Client: The target is an AP2 domain-containing protein from Cupriavidus.

Target sequence: MKNNQKQYTVAVHPIQQHPGRWFATYVVSRYENGREHVLESRSLRESLHRTEAKAKHAARRAGEVAISRLAGNFLSTHVGR

Starting minibinder: MEEELRRWQEREAERLEGKSRVVFEALSESLLELYSAGKADAAVLRIFQAQKAKVFRDVGVEEGERSTEEMFRKLFQ

This is the structural model for those sequences.
Amino acid sequence: MKNNQKQYTVAVHPIQQHPGRWFATYVVSRYENGREHVLESRSLRESLHRTEAKAKHAARRAGEVAISRLAGNFLSTHVGR
Amino acid sequence: MEEELRRWQEREAERLEGKSRVVFEALSESLLELYSAGKADAAVLRIFQAQKAKVFRDVGVEEGERSTEEMFRKLFQ
């Protein structure tokens, strides 16, 4: 029997609004059979930062929280399977 | 004008798929918000254009540089 474990990844994409103002988008994906499936994305437009690095860091944290939620929802939804 | 910008952004987004489309849509929404607030100056537009070009180049889709320049010219009337 193959393991039913899923592999999630977070990609973060910094976006510059104007000089000195950055936000980022995170994209959470799951890879199945070598294919990438986007499960959730969110743009943190309200969380502006002076640097690209800070924007990326904030989006990565948000994406990692999203992975925890998605993995928890998966387990909860499939408990009676 | 705001509506025309939005429609142009939607047409450009349709040339992308997957993560690239997600990124471009976020970039587009940011520009639209700045334009609506009266904050889309020349620096904002240049920064948008450079990021659009990168998003499209990264996936081998034609950038639409002329179309972008025409849209921006209308915004600066």

Consultant: All structures and outcomes here are computed predictions of the interface, not measurements.

Client: Binder K52, in helix 3, has no steady target contact. Should K52->F go into affinity maturation?

Consultant: Yes, it is predicted to boost binding, and this mutant becomes the incumbent. F52 makes no lasting contact either, so the effect is probably indirect. Binder V22 now meets target S41, F48 meets target Q17, and E29 forms a salt bridge with target R45, while binder L34 and A43 lose some packing.

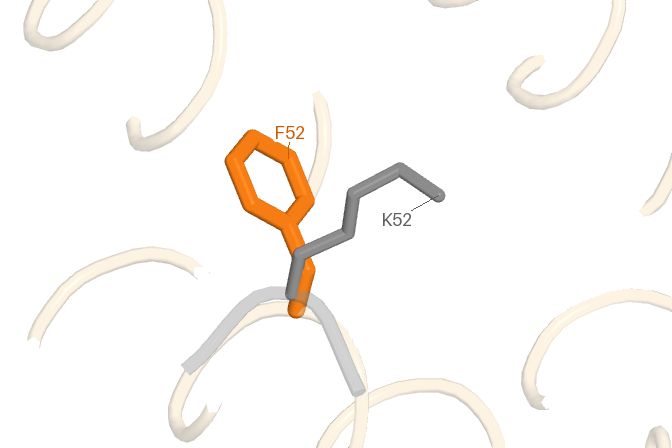
K52->F, with the old side chain gray and the new orange; target residues, blue in close-ups, are too distant to appear here. Dashes in these pictures mark polar contacts in a single prediction; the discussion ignores those that don't recur across predictions.

Client: L34, in helix 2, grazes target Q17. Does L34->F give better affinity than the incumbent has?

Consultant: No, predicted affinity is about equal, so L34 stays. The ring rests against target Q17 and H18, but that extra contact apparently adds little.

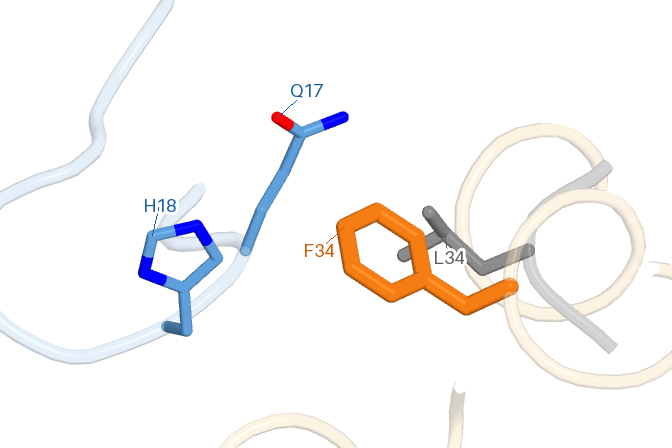
L34->F beside target Q17 and H18.

Client: Binder loop residue G18 brushes target V38, and E33 forms a salt bridge with target R45. Does G18->P + E33->D strengthen or weaken the complex?

Consultant: Neither, in the model, and the incumbent stands. Proline still brushes V38, and aspartate keeps the bridge, plausibly because the charge is unchanged. Binder K19 comes off target V27.

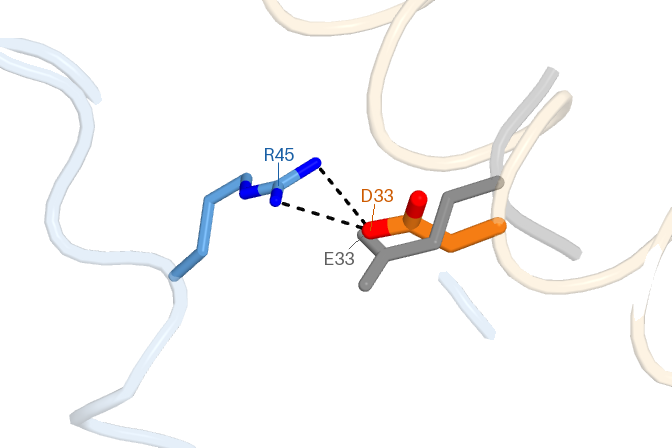
E33->D beside target R45.

Client: A26 lightly touches target I15, T25 and S43. Binder K39, in a loop, has no steady partner, while Q51 lies against target Q16 and hydrogen-bonds to its backbone. Is binding lost with A26->V + K39->Q + Q51->N?

Consultant: Yes, predicted binding declines sharply. V26 packs against target I15, F23, T25 and S43, and Q39 skims target H18, but N51 disengages, perhaps being too short. The bridge to target R45 and hydrogen bond to target Q17 also go. No single edit can be blamed.

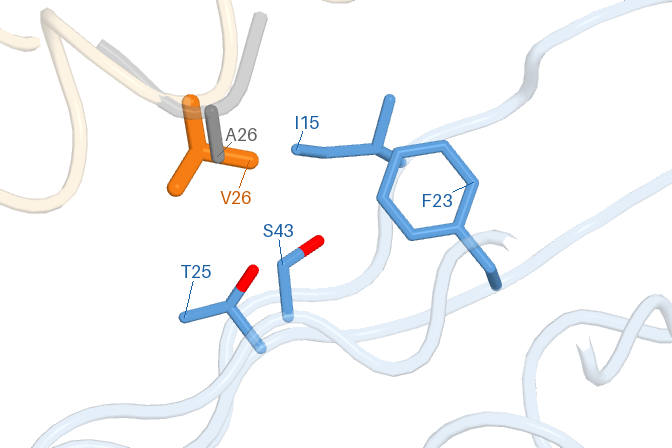
A26->V among target I15, F23, T25 and S43.

Client: V23, in helix 2, rests on target H13. Does the V23->N mutant bind more tightly than the incumbent?

Consultant: No, it is predicted to bind far less tightly, with no reliable placement on the target. A small polar side chain may cover the histidine ring poorly in this setting.

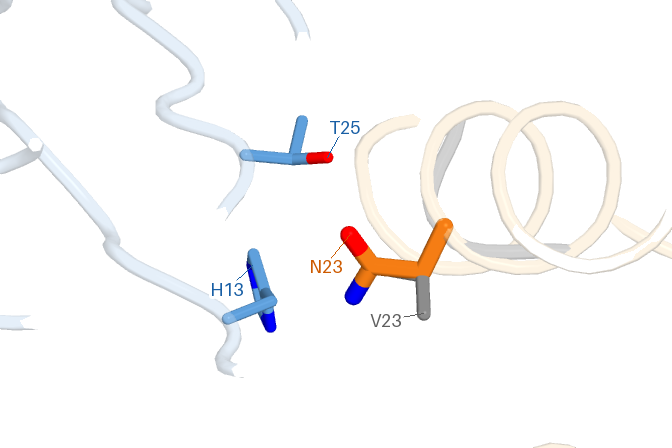
V23->N overlaid on the incumbent's pose, near target H13 and T25.

Client: L27 contacts target I15, and I47, in helix 3, contacts target Q16, H18 and P19. Is binding better with L27->M + I47->W?

Consultant: No, it is predicted to be much worse, and the bound arrangement is uncertain. Tryptophan may be too bulky there, though methionine's part cannot be separated.

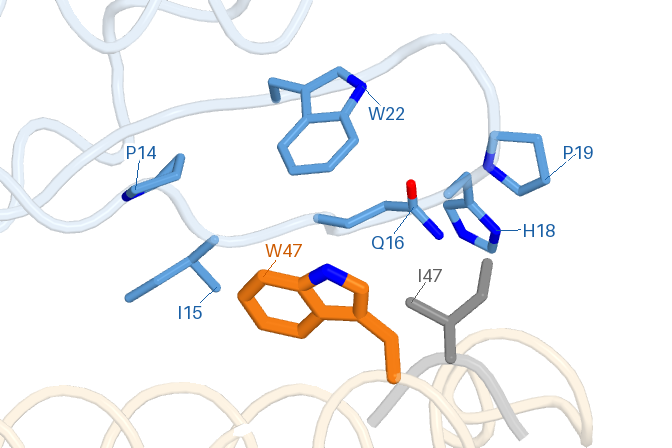
I47->W with target Q16, H18, P19 and their neighbours.

Client: E29 pairs with target R45, and Q51 bonds to the target's Q16 backbone. Should E29->Q + Q51->F go into affinity maturation?

Consultant: No, the pair is predicted to undermine binding badly, and no trustworthy complex emerges. Removing both a negative charge and a hydrogen-bonding amide is a plausible cause.

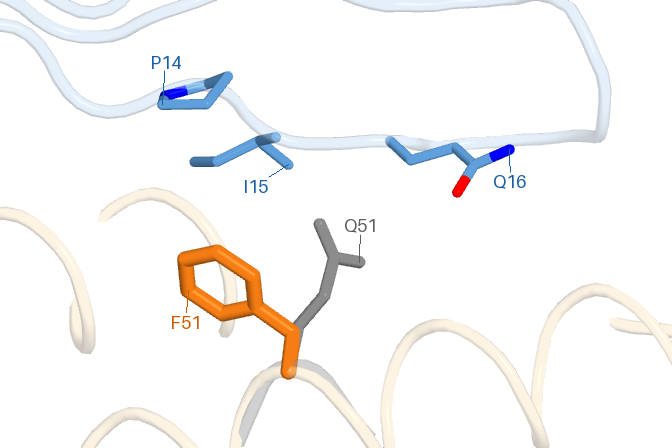
Q51->F overlaid on the incumbent's pose, near target P14, I15 and Q16.

Client: Does Q51->A alone, at that same contact with target Q16, improve on the incumbent's affinity?

Consultant: No, computed affinity is far poorer, and the binder cannot be placed with confidence. This isolates Q51, suggesting that its backbone hydrogen bond and packing anchor helix 3 to the target strand.

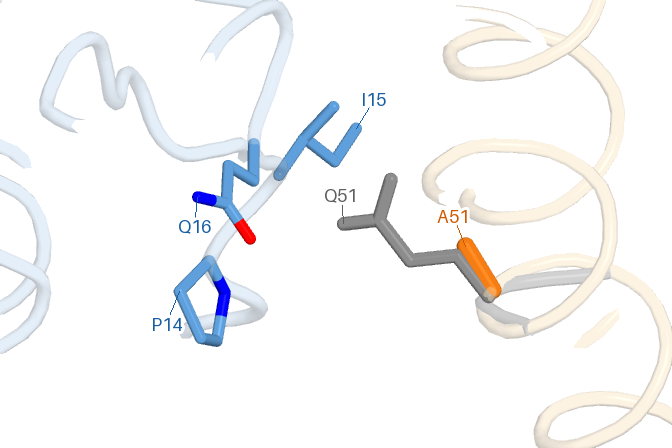
Q51->A overlaid on the incumbent's pose, near target P14, I15 and Q16.

Client: L27, in helix 2, leans on target I15. Does L27->Q strengthen or weaken the complex?

Consultant: It is predicted to do neither, so leucine stays. Glutamine still covers I15, probably with its methylene groups, and binder L34 settles against target Q17.

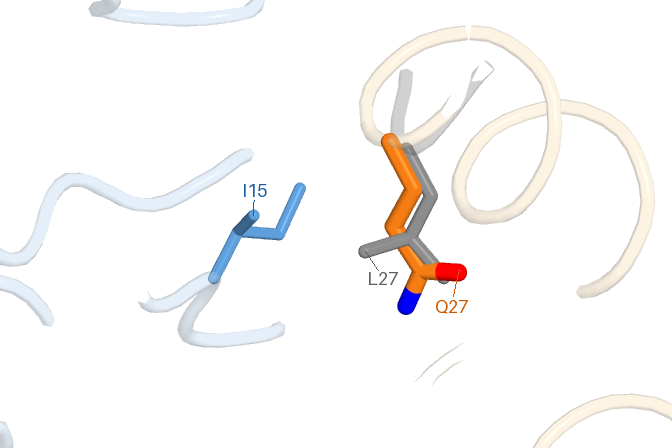
L27->Q beside target I15.

Client: K19 lies on target V27, with a salt bridge to target E36 and a hydrogen bond to target Y31. S30 bonds to target Q17 and touches target F23, and F48 rests on target Q17. Is binding lost with K19->S + S30->T + F48->H?

Consultant: No, the model shows a gain, making this the incumbent. S19 keeps the V27 contact and hydrogen-bonds to E36, including through backbone. T30 packs against Q17, and H48 bonds to the target backbone at Q16 and Q17. Backbone bonds may suit these strands, though the credit cannot be divided.

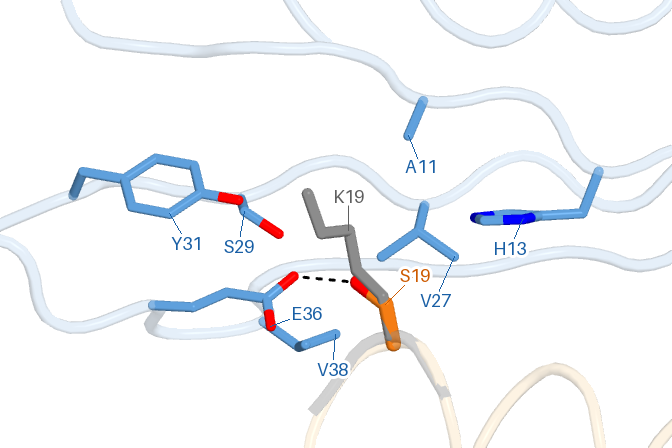
K19->S with nearby target residues, including V27, Y31 and E36.

Client: The binder's own S36, in helix 2, has no steady contact. Does the S36->E mutant bind more tightly than the incumbent?

Consultant: No, just as tightly by prediction, so serine stays. The glutamate finds no target partner either, which probably explains it.

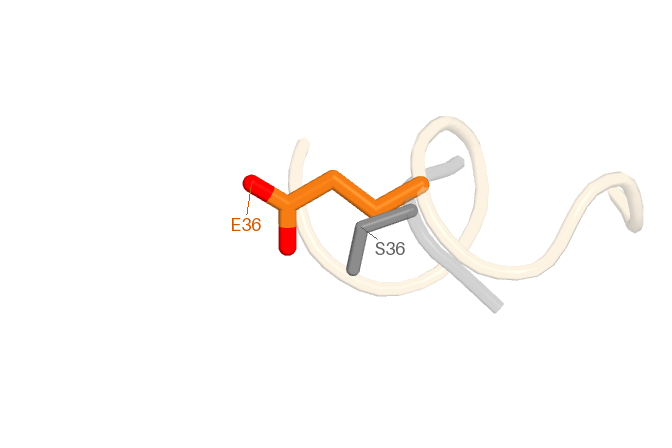
Binder S36->E, with no target residue near enough to draw.

Client: S19 engages target V27 and E36, L27 touches target I15, and H48 bonds to the target backbone. Is binding better with S19->H + L27->Y + H48->T?

Consultant: No, modelled binding is far worse. H19 hydrogen-bonds to target H13 and E36, and Y27 retains I15, but T48 loses the backbone bonds. Binder V22 leaves target V27 and S41, and T30 shifts from target Q17 to I15. Those losses may together outweigh the gains.

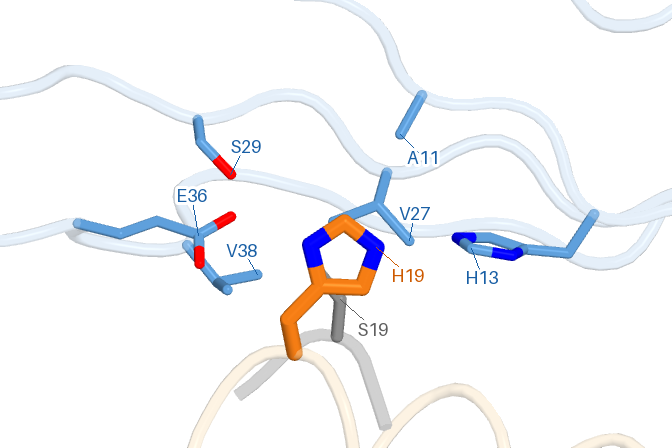
S19->H with nearby target residues, including H13, V27 and E36.

Client: E33 pairs with target R45, L34 touches target H18, and Q51 holds target I15 and Q16. Should E33->Q + L34->R + Q51->V go into affinity maturation?

Consultant: No, it is expected to undermine binding severely. R34 reaches target Q17 and H18, and binder A26 and T30 gain hydrogen bonds to R45, but Q33 only skims R45 and V51 disengages. Given the alanine mutant, losing Q51 is the leading suspect.

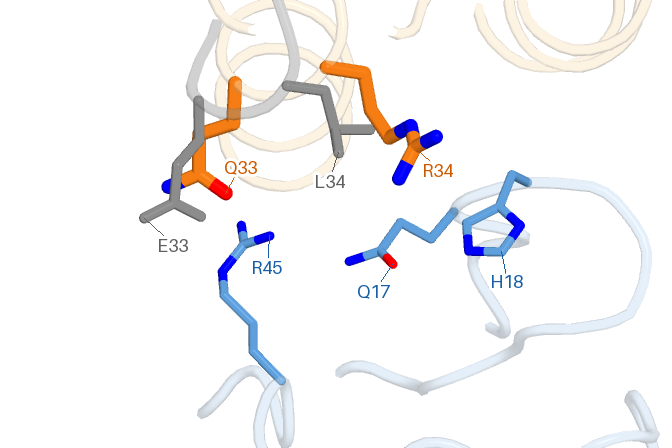
L34->R + E33->Q with target Q17, H18 and R45.

Client: V23 sits on target H13, and E33 has its bridge to target R45. Does V23->R + E33->A give better affinity than the incumbent has?

Consultant: Yes, predicted affinity is better, and this becomes the incumbent. R23 still covers H13, perhaps helped by its long stem and flat tip, while A33 makes no steady contact. T30 gains a hydrogen bond to R45, possibly offsetting the lost bridge. S19 swaps a bond to target E36 for one to H13, keeping its backbone bond. Either edit could be responsible.

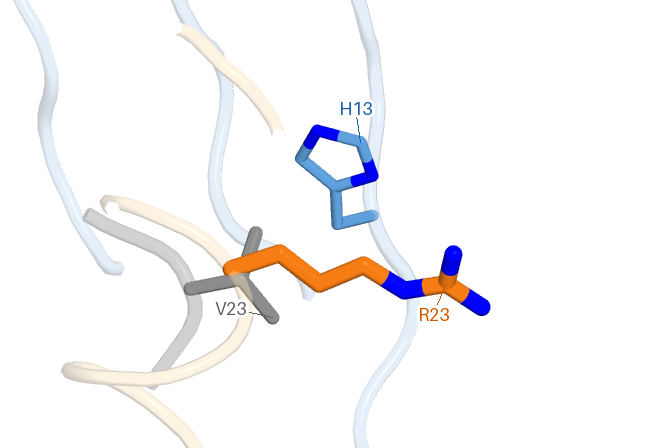
V23->R beside target H13.

Client: S19 contacts target H13, V27 and E36, R23 rests on target H13, and V44, in helix 3, on target H18. Does S19->K + R23->N + V44->N strengthen or weaken the complex?

Consultant: It weakens the modelled complex. K19 restores the salt bridge to E36, N23 still touches H13, and N44 hydrogen-bonds to H18. These may not repay the loss of serine's hydrogen bonds, but the contacts leave the cause unclear.

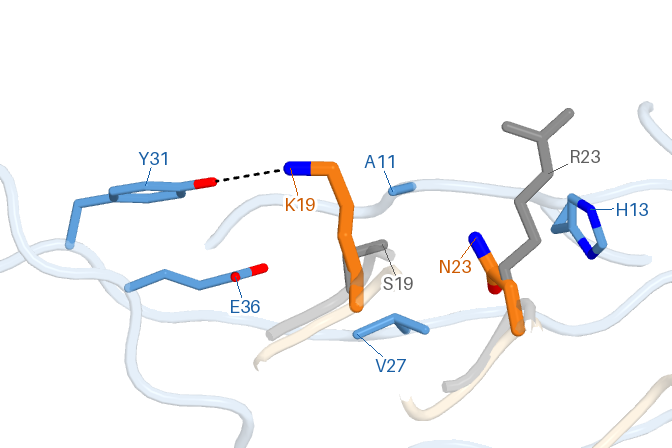
S19->K + R23->N with target residues including H13, V27 and E36.

Client: R23 lies against target H13, while binder A33 and helix 4's F76 have no steady contacts. Is binding lost with R23->I + A33->E + F76->L?

Consultant: Yes, predicted binding declines. I23 meets target H13 and T25, E33 only grazes target R45, and L76 stays unengaged. S19 switches its bond from H13 back to target E36, which may contribute.

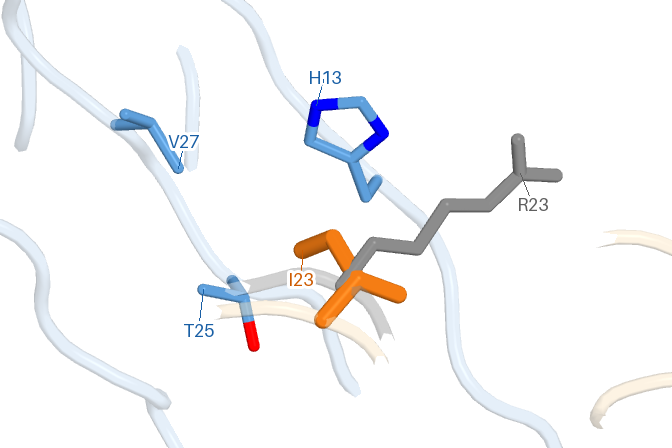
R23->I with target H13, T25 and V27.

Client: A26 skims target I15, T25, S43 and R45. T30 touches target Q17 and bonds to R45, and Q51 holds target I15 and Q16. Does A26->Q + T30->E + Q51->V bind more tightly than the incumbent?

Consultant: No, far less tightly by prediction, with no dependable pose. Losing Q51 could suffice, and crowding at binder positions 26 and 30 might add to it.

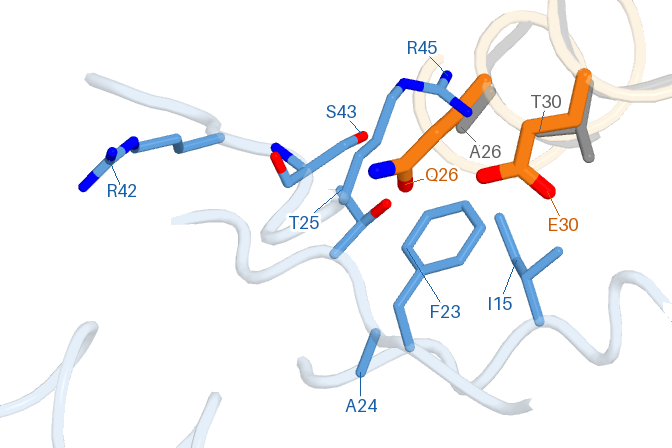
T30->E + A26->Q overlaid on the incumbent's pose, near target residues including I15, F23, T25, S43 and R45.

Client: A26 has those same light contacts, and E29 bridges to target R45. Is binding better with A26->L + E29->M?

Consultant: No, computed binding is much worse. L26 gains no firm packing, M29 leaves R45, and S19 loses its bond to target H13. The missing charge, the added bulk or both may be to blame.

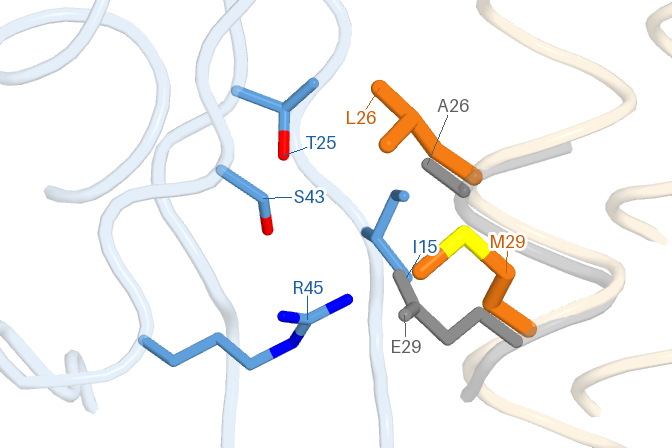
A26->L + E29->M with target I15, T25, S43 and R45.

Client: E29 pairs with target R45, L34 touches target Q17, and Q51 holds target I15 and Q16. Should E29->R + L34->R + Q51->E go into affinity maturation?

Consultant: No, it is predicted to undermine binding. R34 contacts target Q17 and H18, but R29 brings a positive charge close to R45, and E51 merely brushes target P14. Repulsion probably contributes, as may glutamate's inability to donate a hydrogen bond.

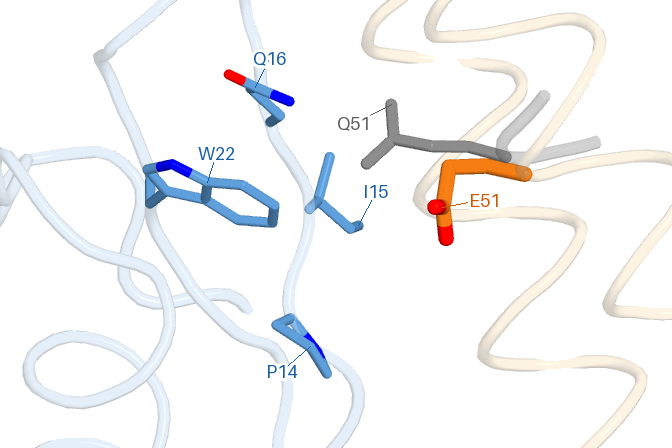
Q51->E with target P14, I15, Q16 and W22.

Client: Which design comes out best overall?

Consultant: The incumbent carrying K19->S + V23->R + S30->T + E33->A + F48->H + K52->F. It is predicted to bind far better than the start, with a confidently modelled interface.

Its sequence: MEEELRRWQEREAERLEGSSRVRFEALSETLLALYSAGKADAAVLRIHQAQFAKVFRDVGVEEGERSTEEMFRKLFQ

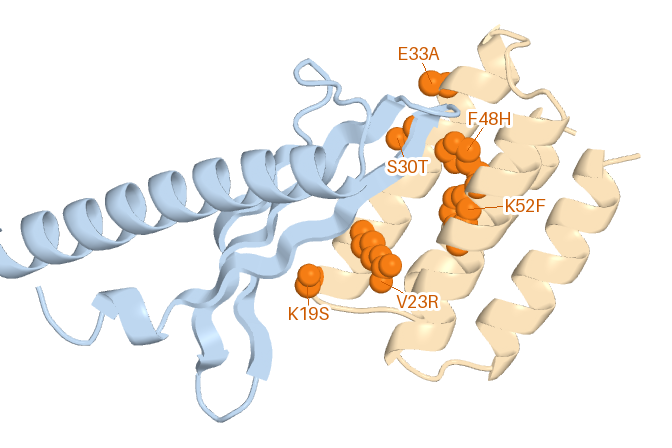
The final complex, with the target pale blue, the binder pale orange and the changed side chains as orange spheres.

Client: What does this target want from a binder?

Consultant: The predictions favor hydrogen bonds from helix 3 to the target backbone at Q16 and Q17, supplied by glutamine at 51 and, on less direct evidence, histidine at 48. Aliphatic V44 and I47 cover target H18 and P19, and phenylalanine at 52 seems to help indirectly.

On helix 2, they favor serine at 19 for bonds to target H13 and E36, valine at 22 against target V27, and arginine at 23 over H13. Leucine or glutamine at 27 suits target I15, and leucine or phenylalanine at 34 suits target Q17. Target R45 is met by glutamate at 29 and threonine at 30, with a second acid at 33 apparently dispensable.

They argue most directly against removing Q51 or putting asparagine at 23. Larger residues at 26, tryptophan at 47 and a neutral or positive residue at 29 also look unfavorable, though those warnings rest on combined edits.